The target is a transcriptional regulator from Burkholderiales.

Target sequence: MNEHPVEKAAALLGGYKALADRLGVSKSAVHQWKAEGRQVPPEHCPEIERLTLGAVRCEELNDKVDWAFVRRAGGQIPPCDEESVGGVPSPPK

Starting minibinder sequence: GPDDLTYPLLGKTITFLTLKAYIAYLIDHGEELYSLRQLQRARDSIASVVRENEGKNREAMRQFKRLLRRLKRFVRRQERKAAQ

Modelled complex:
Amino acid sequence: MNEHPVEKAAALLGGYKALADRLGVSKSAVHQWKAEGRQVPPEHCPEIERLTLGAVRCEELNDKVDWAFVRRAGGQIPPCDEESVGGVPSPPK
Amino acid sequence: GPDDLTYPLLGKTITFLTLKAYIAYLIDHGEELYSLRQLQRARDSIASVVRENEGKNREAMRQFKRLLRRLKRFVRRQERKAAQ
């Protein structure tokens, strides 16, 4: 069960062509991401995660990105020093 | 390549690779996770980084400006939805 995460994503979305079409890339590009030493470009990782409803995670697709920063940046930024109008922004729950 | 360049964003120094991932994350997950004001702030922070690095590393700036345009279009769509 050590299926490559790209292969798992393709299977969940109905095949490599279906995945490629959703991402706006060629099928051959998707296959190349499985090659030794290659990873999914960071630009496509969140979309694959969303399309697979979280079954394939960004961290599986690319291990060079600091995903802890990415996931925290919008939701865990210290509360702004607030002169904001309306409700104080809060981290998402 | 340019992926190892670093930029200050939101109180941290991150690689360009991580910055590209963050922009993609905002576009693909942001509607579900963030308020419009949070998205607007993220857009403005990223735009500031682009302005402060104009004229440096031409390839990185081309990629960065392309991604910023996509983020700006996404945020404009969210603004229009909020106005309906």

All structures and outcomes are computed predictions, with nothing measured in the laboratory.

Trial 1 gives the starting binder, the initial reference, phenylalanine in place of Tyr22 and arginine in place of Gln38. The predicted outcome is a gain of affinity. In helix 1, Phe22 keeps the tyrosine's contacts with target Val70 and Ala73 and adds Gly74. In helix 2, Gln38 hydrogen-bonds to the target backbone at Gly74, whereas Arg38 bonds at Gly75 and Ile77. A ring without a hydroxyl may suit this nonpolar patch, and arginine is well equipped to reach backbone carbonyls, but their contributions cannot be separated. Both are carried forward.

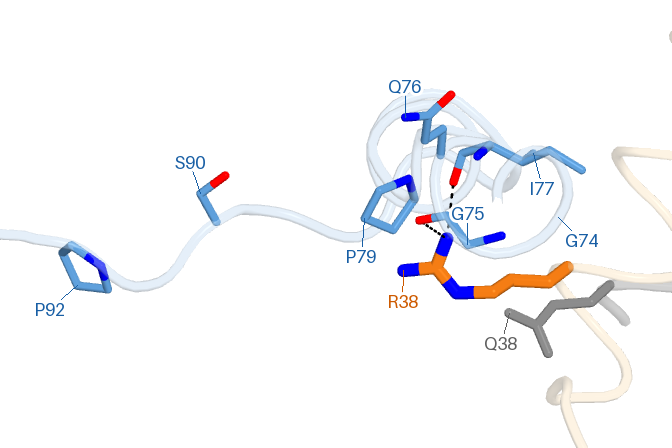
Arginine in place of Gln38, near target Gly74, Gly75 and Ile77, with the old side chain gray, the new one orange and target residues blue. Here and below, any dashes link polar atoms that lie close in one sampled model; some don't hold up in repeat predictions, and the text doesn't count them.

Trial 2 puts tyrosine in place of both Phe22 and His29. Versus the reference, this variant is predicted to bind worse. Tyr22 gives up target Gly74. Further along helix 1, Tyr29 still lies against target Pro46 and Arg50, but trades the histidine's hydrogen bond to the Pro46 backbone for one to Glu49. The binder shifts, and its Arg38 loses the bond to target Ile77. Neither substitution is kept.

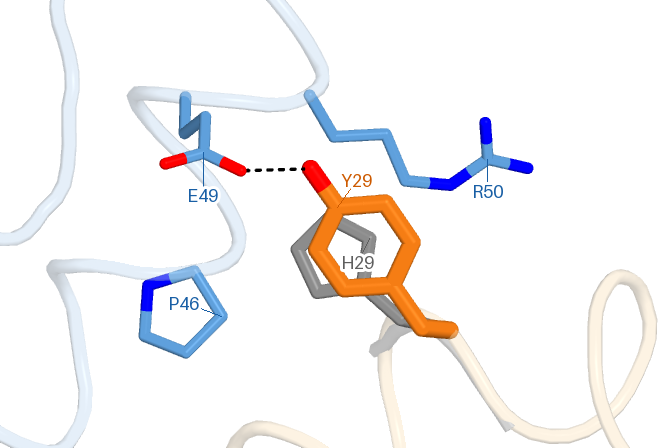
Tyrosine in place of His29, near target Pro46, Glu49 and Arg50, with the old binder overlaid on the new pose.

Trial 3 concerns tyrosine in place of Lys20 and methionine in place of Phe22: predicted binding worsens sharply. In the reference, Lys20 of helix 1 forms a salt bridge with target Glu43. Losing that charge or the flat ring at position 22 could be responsible, but the variant cannot be placed reliably, so its contacts are unknown. The reference stands.

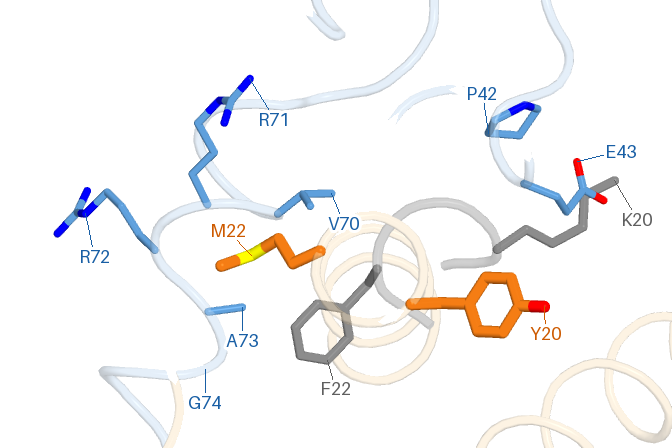
Tyrosine in place of Lys20 and methionine in place of Phe22, on the reference pose near target Glu43, Val70 and Ala73.

In trial 4, alanine in place of Leu9 and lysine in place of Arg37 are predicted to loosen binding greatly. Leu9, in strand 1, rests on target Phe69, while Arg37 in helix 2 has no stable partner on the target. Shortening the leucine plausibly removes hydrophobic cover from that ring, although no dependable complex is available to confirm this. Both substitutions are dropped.

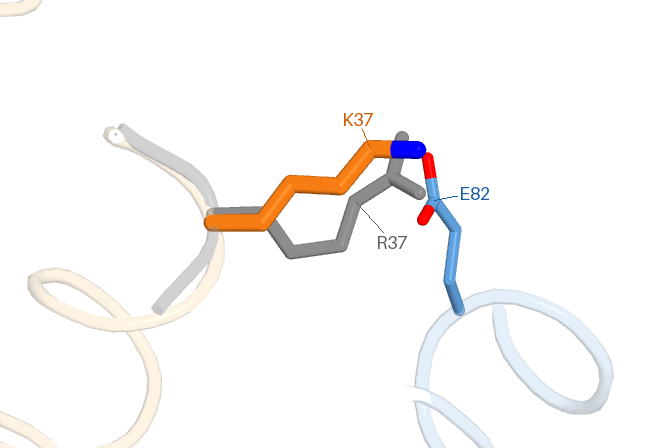
Lysine in place of Arg37, on the reference pose near target Glu82.

The trial 5 variant, with serine in place of Ala21 and phenylalanine in place of Tyr25, shows far poorer predicted binding. Both sites lie in helix 1, where Ala21 fits against target Val65 and Trp67, and Tyr25 against target Pro46, Val70 and Arg71. Adding a hydroxyl at the first, nonpolar site or removing one at the second may be costly. The variant's position is uncertain, and it is set aside.

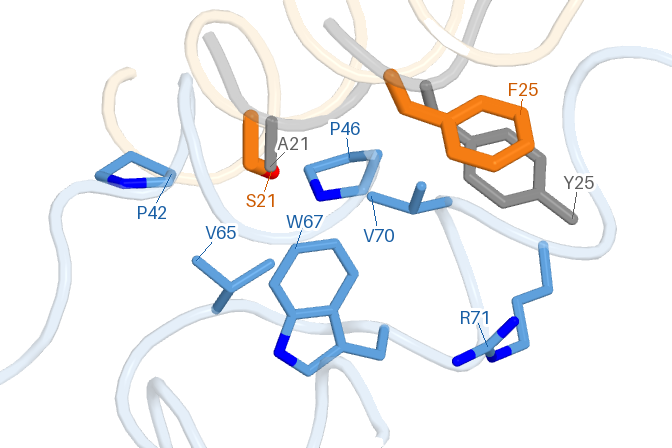
Serine in place of Ala21 and phenylalanine in place of Tyr25, on the reference pose near target Pro46, Val65, Trp67 and Val70.

Trial 6 introduces isoleucine in place of Leu9 and asparagine in place of Lys20. The predicted outcome is a large loss of affinity. Isoleucine branches closer to the backbone and may fit target Phe69 less well, while neutral asparagine cannot reproduce the salt bridge to target Glu43. Without a trustworthy bound structure, both explanations remain inferences. The reference is unchanged.

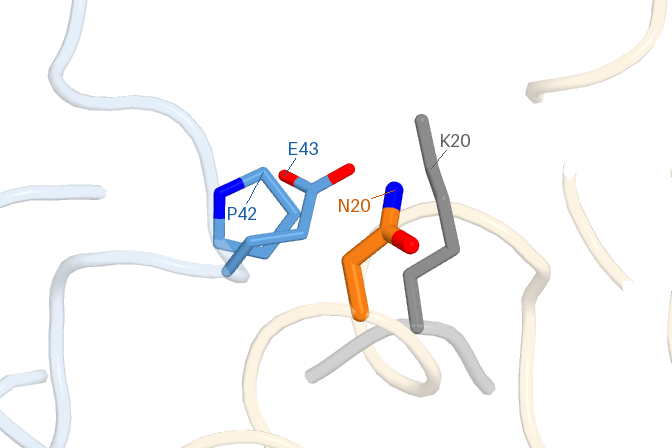
Asparagine in place of Lys20, on the reference pose near target Pro42 and Glu43.

Trial 7 has serine in place of Leu17 and leucine in place of Ala42. Against the reference, it is expected to bind worse. Leu17 in helix 1 nestles among target Pro42, Lys64 and Val65, which serine only grazes. Position 42 in helix 2 exchanges a marginal contact with target Ile77 for one with Val85 as the binder moves. Lost hydrophobic packing at position 17 is a plausible cause, and the pair is discarded.

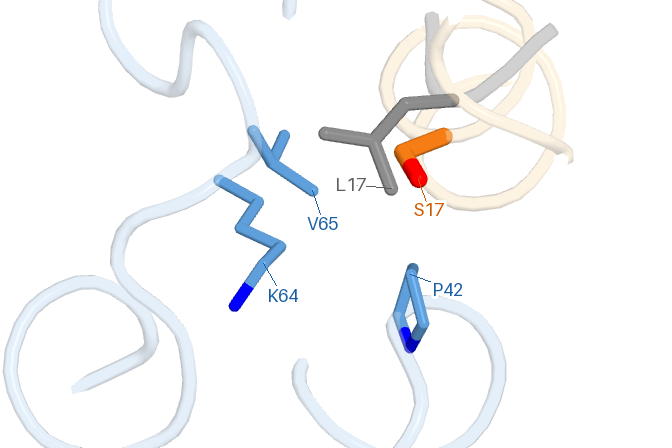
Serine in place of Leu17, near target Pro42, Lys64 and Val65, with the old binder overlaid on the new pose.

Trial 8 examines tyrosine in place of Asp28 with leucine in place of Ala42: modelled binding improves. Asp28 in helix 1 forms a salt bridge with target Arg50 but sits close to the like-charged Glu47. Tyr28 instead hydrogen-bonds to Glu47 and, through its backbone, to Arg50, while binder Glu32 takes over the salt bridge. Leu42 now settles against target Gly74 and Ile77. Relieved repulsion and added packing may together outweigh the loss of a salt bridge between binder Arg41 and target Asp81. This variant becomes the reference.

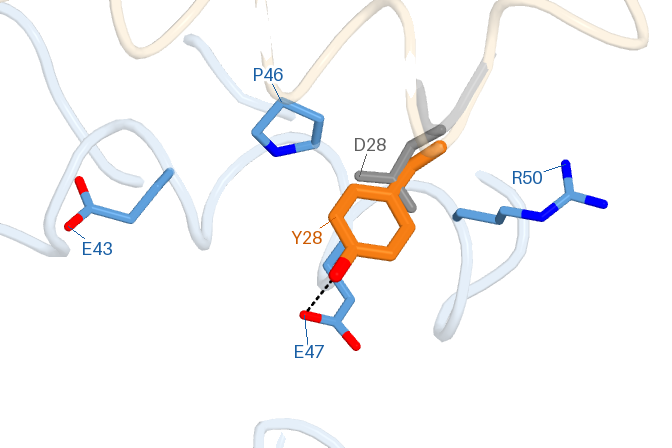
Tyrosine in place of Asp28, near target Pro46, Glu47 and Arg50.

Built into the reference in trial 9, leucine in place of Ile14 and tryptophan in place of Arg38 greatly weaken predicted binding. Leu14 preserves the contact between strand 2 and target Phe69. Trp38, however, finds no lasting contact, whereas the reference arginine bonds to the target backbone at Gly74 and Ile77. The binder also shifts, suggesting that aromatic bulk cannot replace those bonds. Neither substitution is retained.

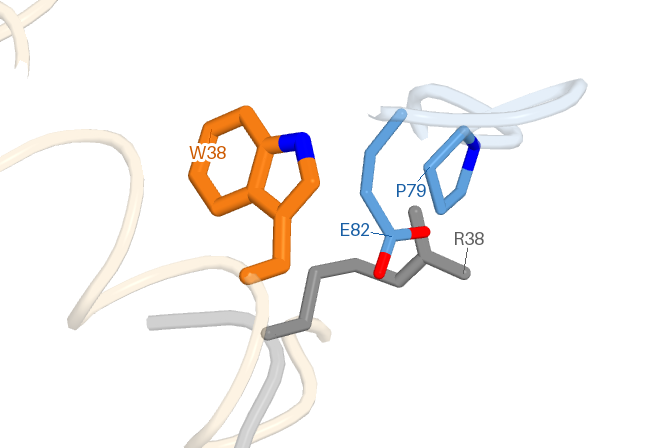
Tryptophan in place of Arg38, near target Pro79 and Glu82, with the old binder overlaid on the new pose.

With glutamate in place of Ala21 and phenylalanine in place of Leu67, the trial 10 variant shows much poorer computed binding. Glutamate brings bulk and charge to a site facing target Val65 and Trp67, probably a poor match. Leu67 in helix 3 only brushes target Glu43, though replacing it could disturb the binder's fold. No credible complex emerges, and the reference stays.

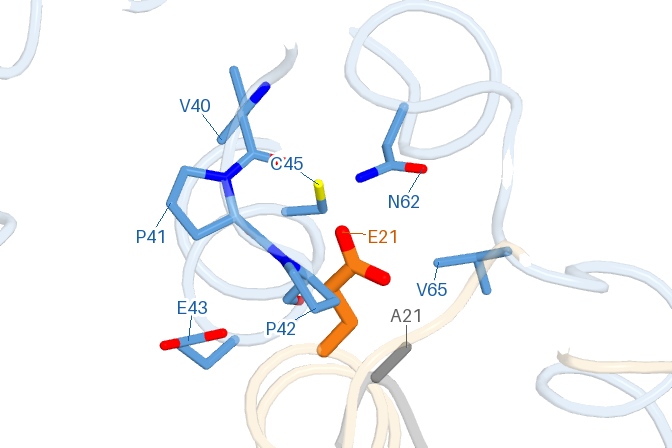
Glutamate in place of Ala21, on the reference pose near target Pro42, Glu43 and Val65.

Trial 11 takes arginine in place of Tyr28 and glycine in place of Tyr34. The predicted outcome is a loss of affinity. Arg28 forms a salt bridge with target Glu47 but lacks the backbone bond to Arg50. In the loop after helix 1, Gly34 forfeits the tyrosine's contact with target Gly74 and may add flexibility. Complementary charge apparently does not compensate, and the pair is dropped.

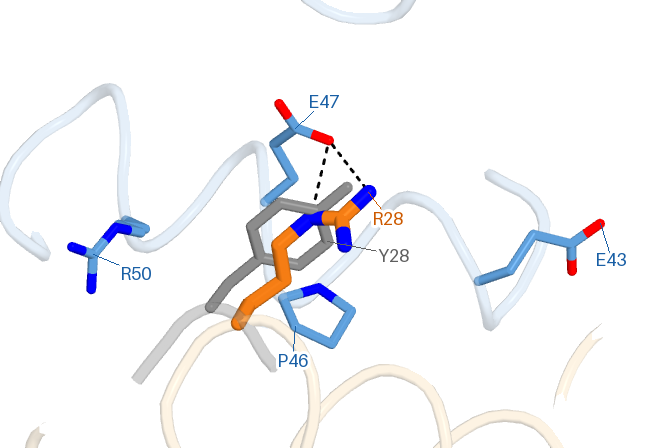
Arginine in place of Tyr28, near target Pro46, Glu47 and Arg50.

Trial 12 puts valine in place of Ile14 and isoleucine in place of Arg41. Versus the reference, it is predicted to bind about equally well. Val14 still reaches target Phe69. Ile41 in helix 2 keeps target Ile77 but loses the arginine's contact with Cys80 and its bond to the Pro78 backbone. Those interactions may be dispensable, or offset by new packing of binder Arg38 against target Ile77. The reference is not replaced.

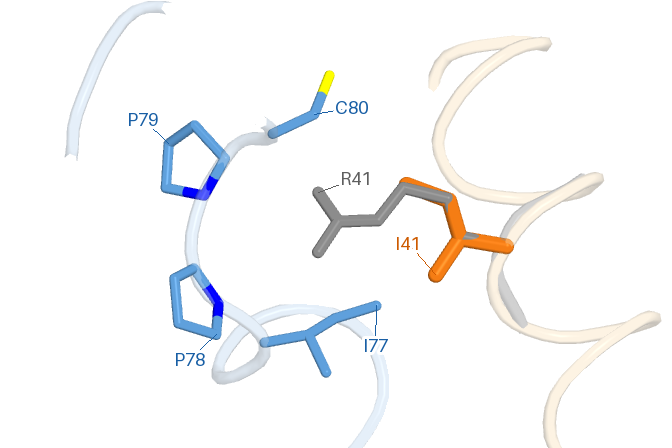
Isoleucine in place of Arg41, near target Ile77, Pro78 and Cys80.

Trial 13 concerns alanine in place of Gly11 and isoleucine in place of Leu42: expected binding worsens greatly. Gly11 makes no persistent target contact, but its loop may need backbone angles that alanine disfavors. Isoleucine, for its part, may fit target Gly74 and Ile77 less well than leucine does. The complex is too uncertain to distinguish these possibilities, and neither substitution is kept.

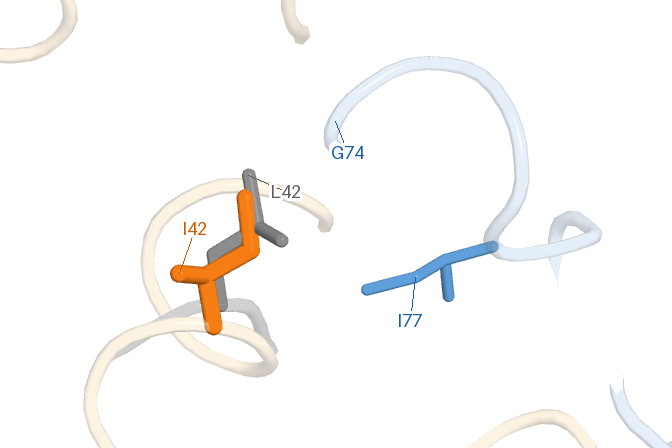
Isoleucine in place of Leu42, on the reference pose near target Gly74 and Ile77.

Introduced in trial 14, methionine in place of Lys20 and tyrosine in place of Arg37 severely loosen predicted binding. In this reference, Lys20 leans on target Pro42 rather than pairing with Glu43, and Arg37 merely skims target Cys80 and Asp81. These modest contacts do not explain so large a loss. The variant has no reliable placement and is set aside.

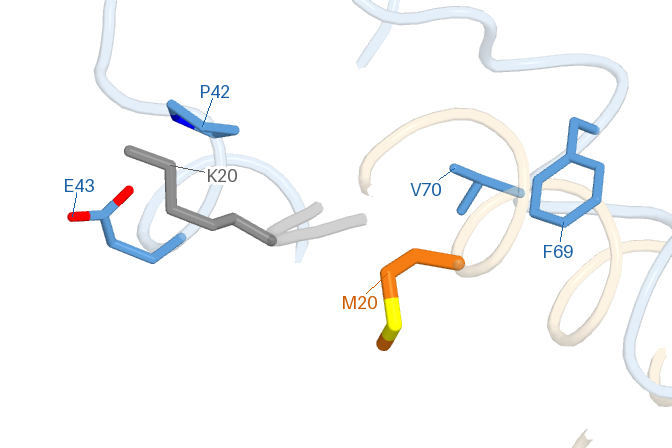
Methionine in place of Lys20, on the reference pose near target Pro42 and Glu43.

The trial 15 variant, with leucine in place of Ala24 and valine in place of Leu42, shows poorer modelled binding. Ala24 in helix 1 meets target Glu43 and Pro46, whereas the larger leucine retains only Glu43. Val42 no longer holds target Gly74 and Ile77. One side chain may be too large for its site and the other too short. The reference stands.

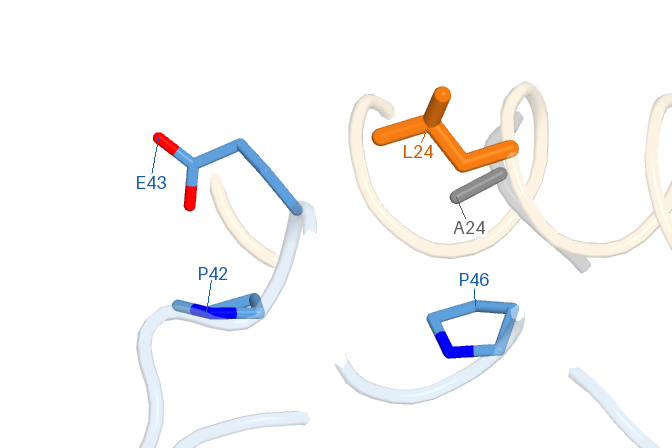
Leucine in place of Ala24, near target Pro42, Glu43 and Pro46.

Trial 16 combines methionine in place of Phe22 with histidine in place of Tyr34. The predicted outcome is a steep loss of affinity. Met22 keeps target Phe69, Ala73 and Gly74 but loses Val70. His34 adds hydrogen bonds to the target backbone at Gly74 and Gly75, while binder Arg38 loses its own to Gly74. The new contacts may therefore displace more useful ones. The pair is discarded.

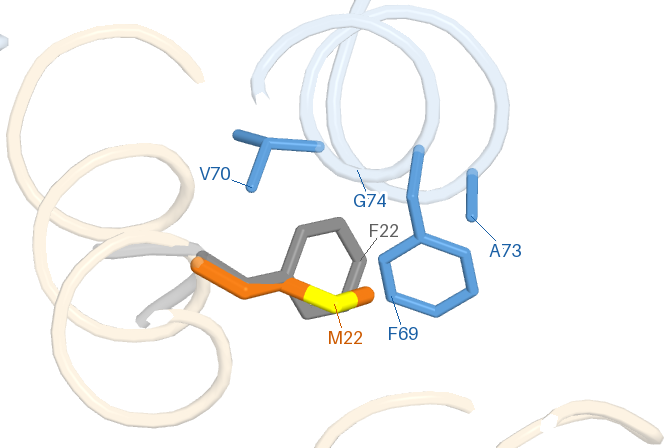
Methionine in place of Phe22, near target Phe69, Val70, Ala73 and Gly74.

Trial 17 has asparagine in place of Thr18 and aspartate in place of Glu32, both in helix 1. Compared with the reference, it is predicted to bind far worse. Asn18 keeps target Val65 and the bond to the Asp66 backbone, but loses the threonine's packing against Asp66 and Phe69. Asp32, presumably too short, no longer pairs with target Arg50, and the binder changes position. Neither substitution goes forward.

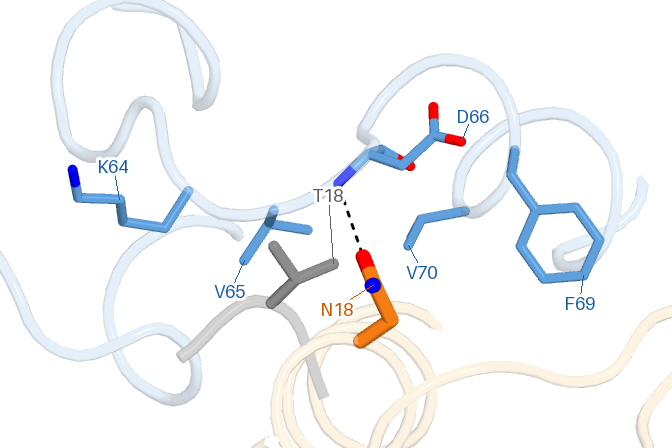
Asparagine in place of Thr18, near target Val65, Asp66 and Phe69.

Trial 18 examines arginine in place of Leu10 and glutamine in place of Tyr28: computed binding worsens sharply. Leu10, in the loop between the strands, touches target Ala73 and Ile77. In a shifted complex, Arg10 exchanges Ile77 for Pro78 and makes a backbone-to-backbone bond with target Glu82. Gln28 lies against target Pro46 and Arg50 without bonding to Glu47. Losing either the nonpolar loop residue or the tyrosine's bonds could account for the result, and the reference stays.

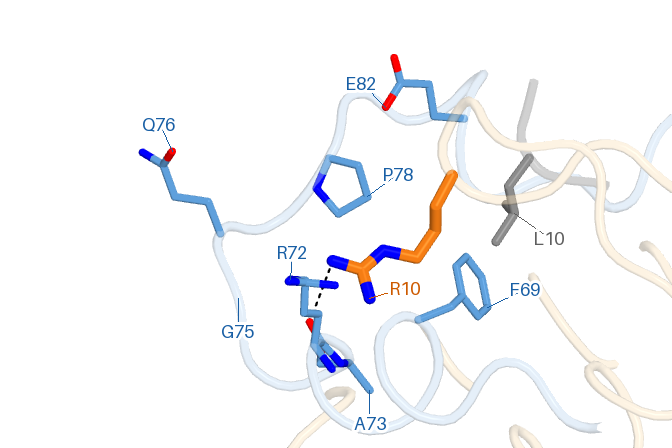
Arginine in place of Leu10, near target Ala73, Pro78 and Glu82, with the old binder overlaid on the new pose.

In trial 19, methionine in place of Phe22 and phenylalanine in place of Tyr28 are predicted to loosen binding. Met22 here retains target Val70 and Ala73 but loses Phe69 and Gly74. Phe28 covers target Pro46, Glu47 and Arg50 without the tyrosine's hydrogen bonds, and binder Glu32 loses its salt bridge. The missing hydroxyl may matter, but its effect is not isolated from that of methionine. Both substitutions are dropped.

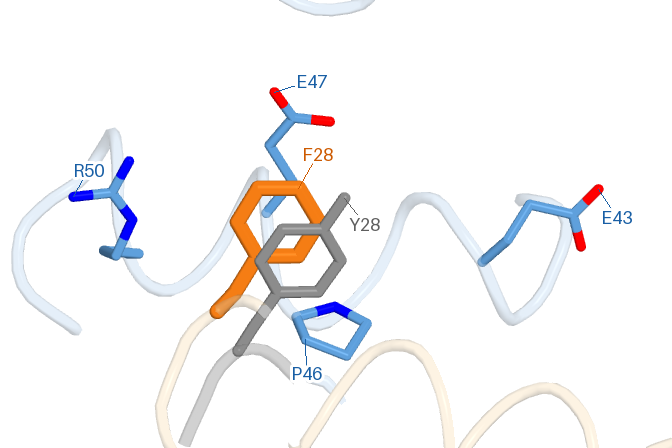
Phenylalanine in place of Tyr28, near target Pro46, Glu47 and Arg50.

The best design overall is that of trial 8, carrying Phe22, Tyr28, Arg38 and Leu42. It is predicted to bind far better than the starting design, with a confidently modelled interface.

Final sequence: GPDDLTYPLLGKTITFLTLKAFIAYLIYHGEELYSLRRLQRLRDSIASVVRENEGKNREAMRQFKRLLRRLKRFVRRQERKAAQ

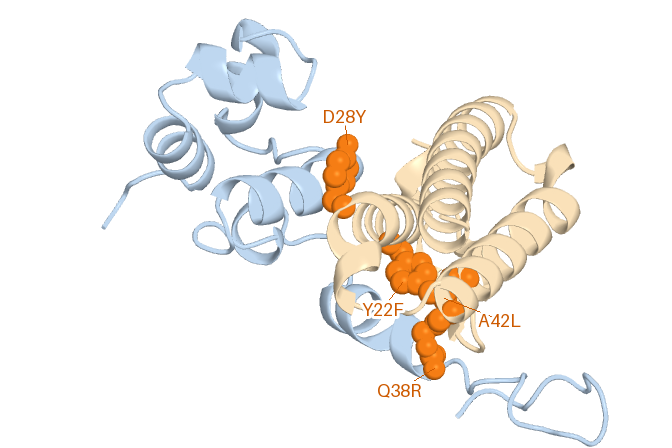
The whole final complex, with the target pale blue, the binder pale orange and side chains that differ from the start as orange spheres.

The predictions favor a binder whose helix 1 presents a closely fitted, largely nonpolar face. Binder Leu17, Thr18 and Ala21 gather around target Val65, binder Phe22 covers target Phe69, Val70, Ala73 and Gly74, and binder Ala24 and Tyr25 meet target Pro46. Small side chains appear preferable at 21 and 24, and phenylalanine over tyrosine or methionine at 22. At the polar end of this face, the favored arrangement has binder Tyr28 bonding to target Glu47, His29 to the target's Pro46 backbone, and Glu32 to target Arg50.

Beside that helix, the predictions favor aliphatic side chains at binder positions 9 and 14 against target Phe69, and leucines at 10 and 42 against target Ile77. They also favor Tyr34 against target Gly74, with Arg38 donating hydrogen bonds to the neighboring target backbone. Valine at 14 and isoleucine at 41 are tolerated together.

Changes to avoid, on these predictions, include polar residues at binder positions 10, 17 and 21, tryptophan at 38, beta-branched residues at 42, and replacement of Lys20. Because every trial pairs two substitutions, each single-position preference remains an inference.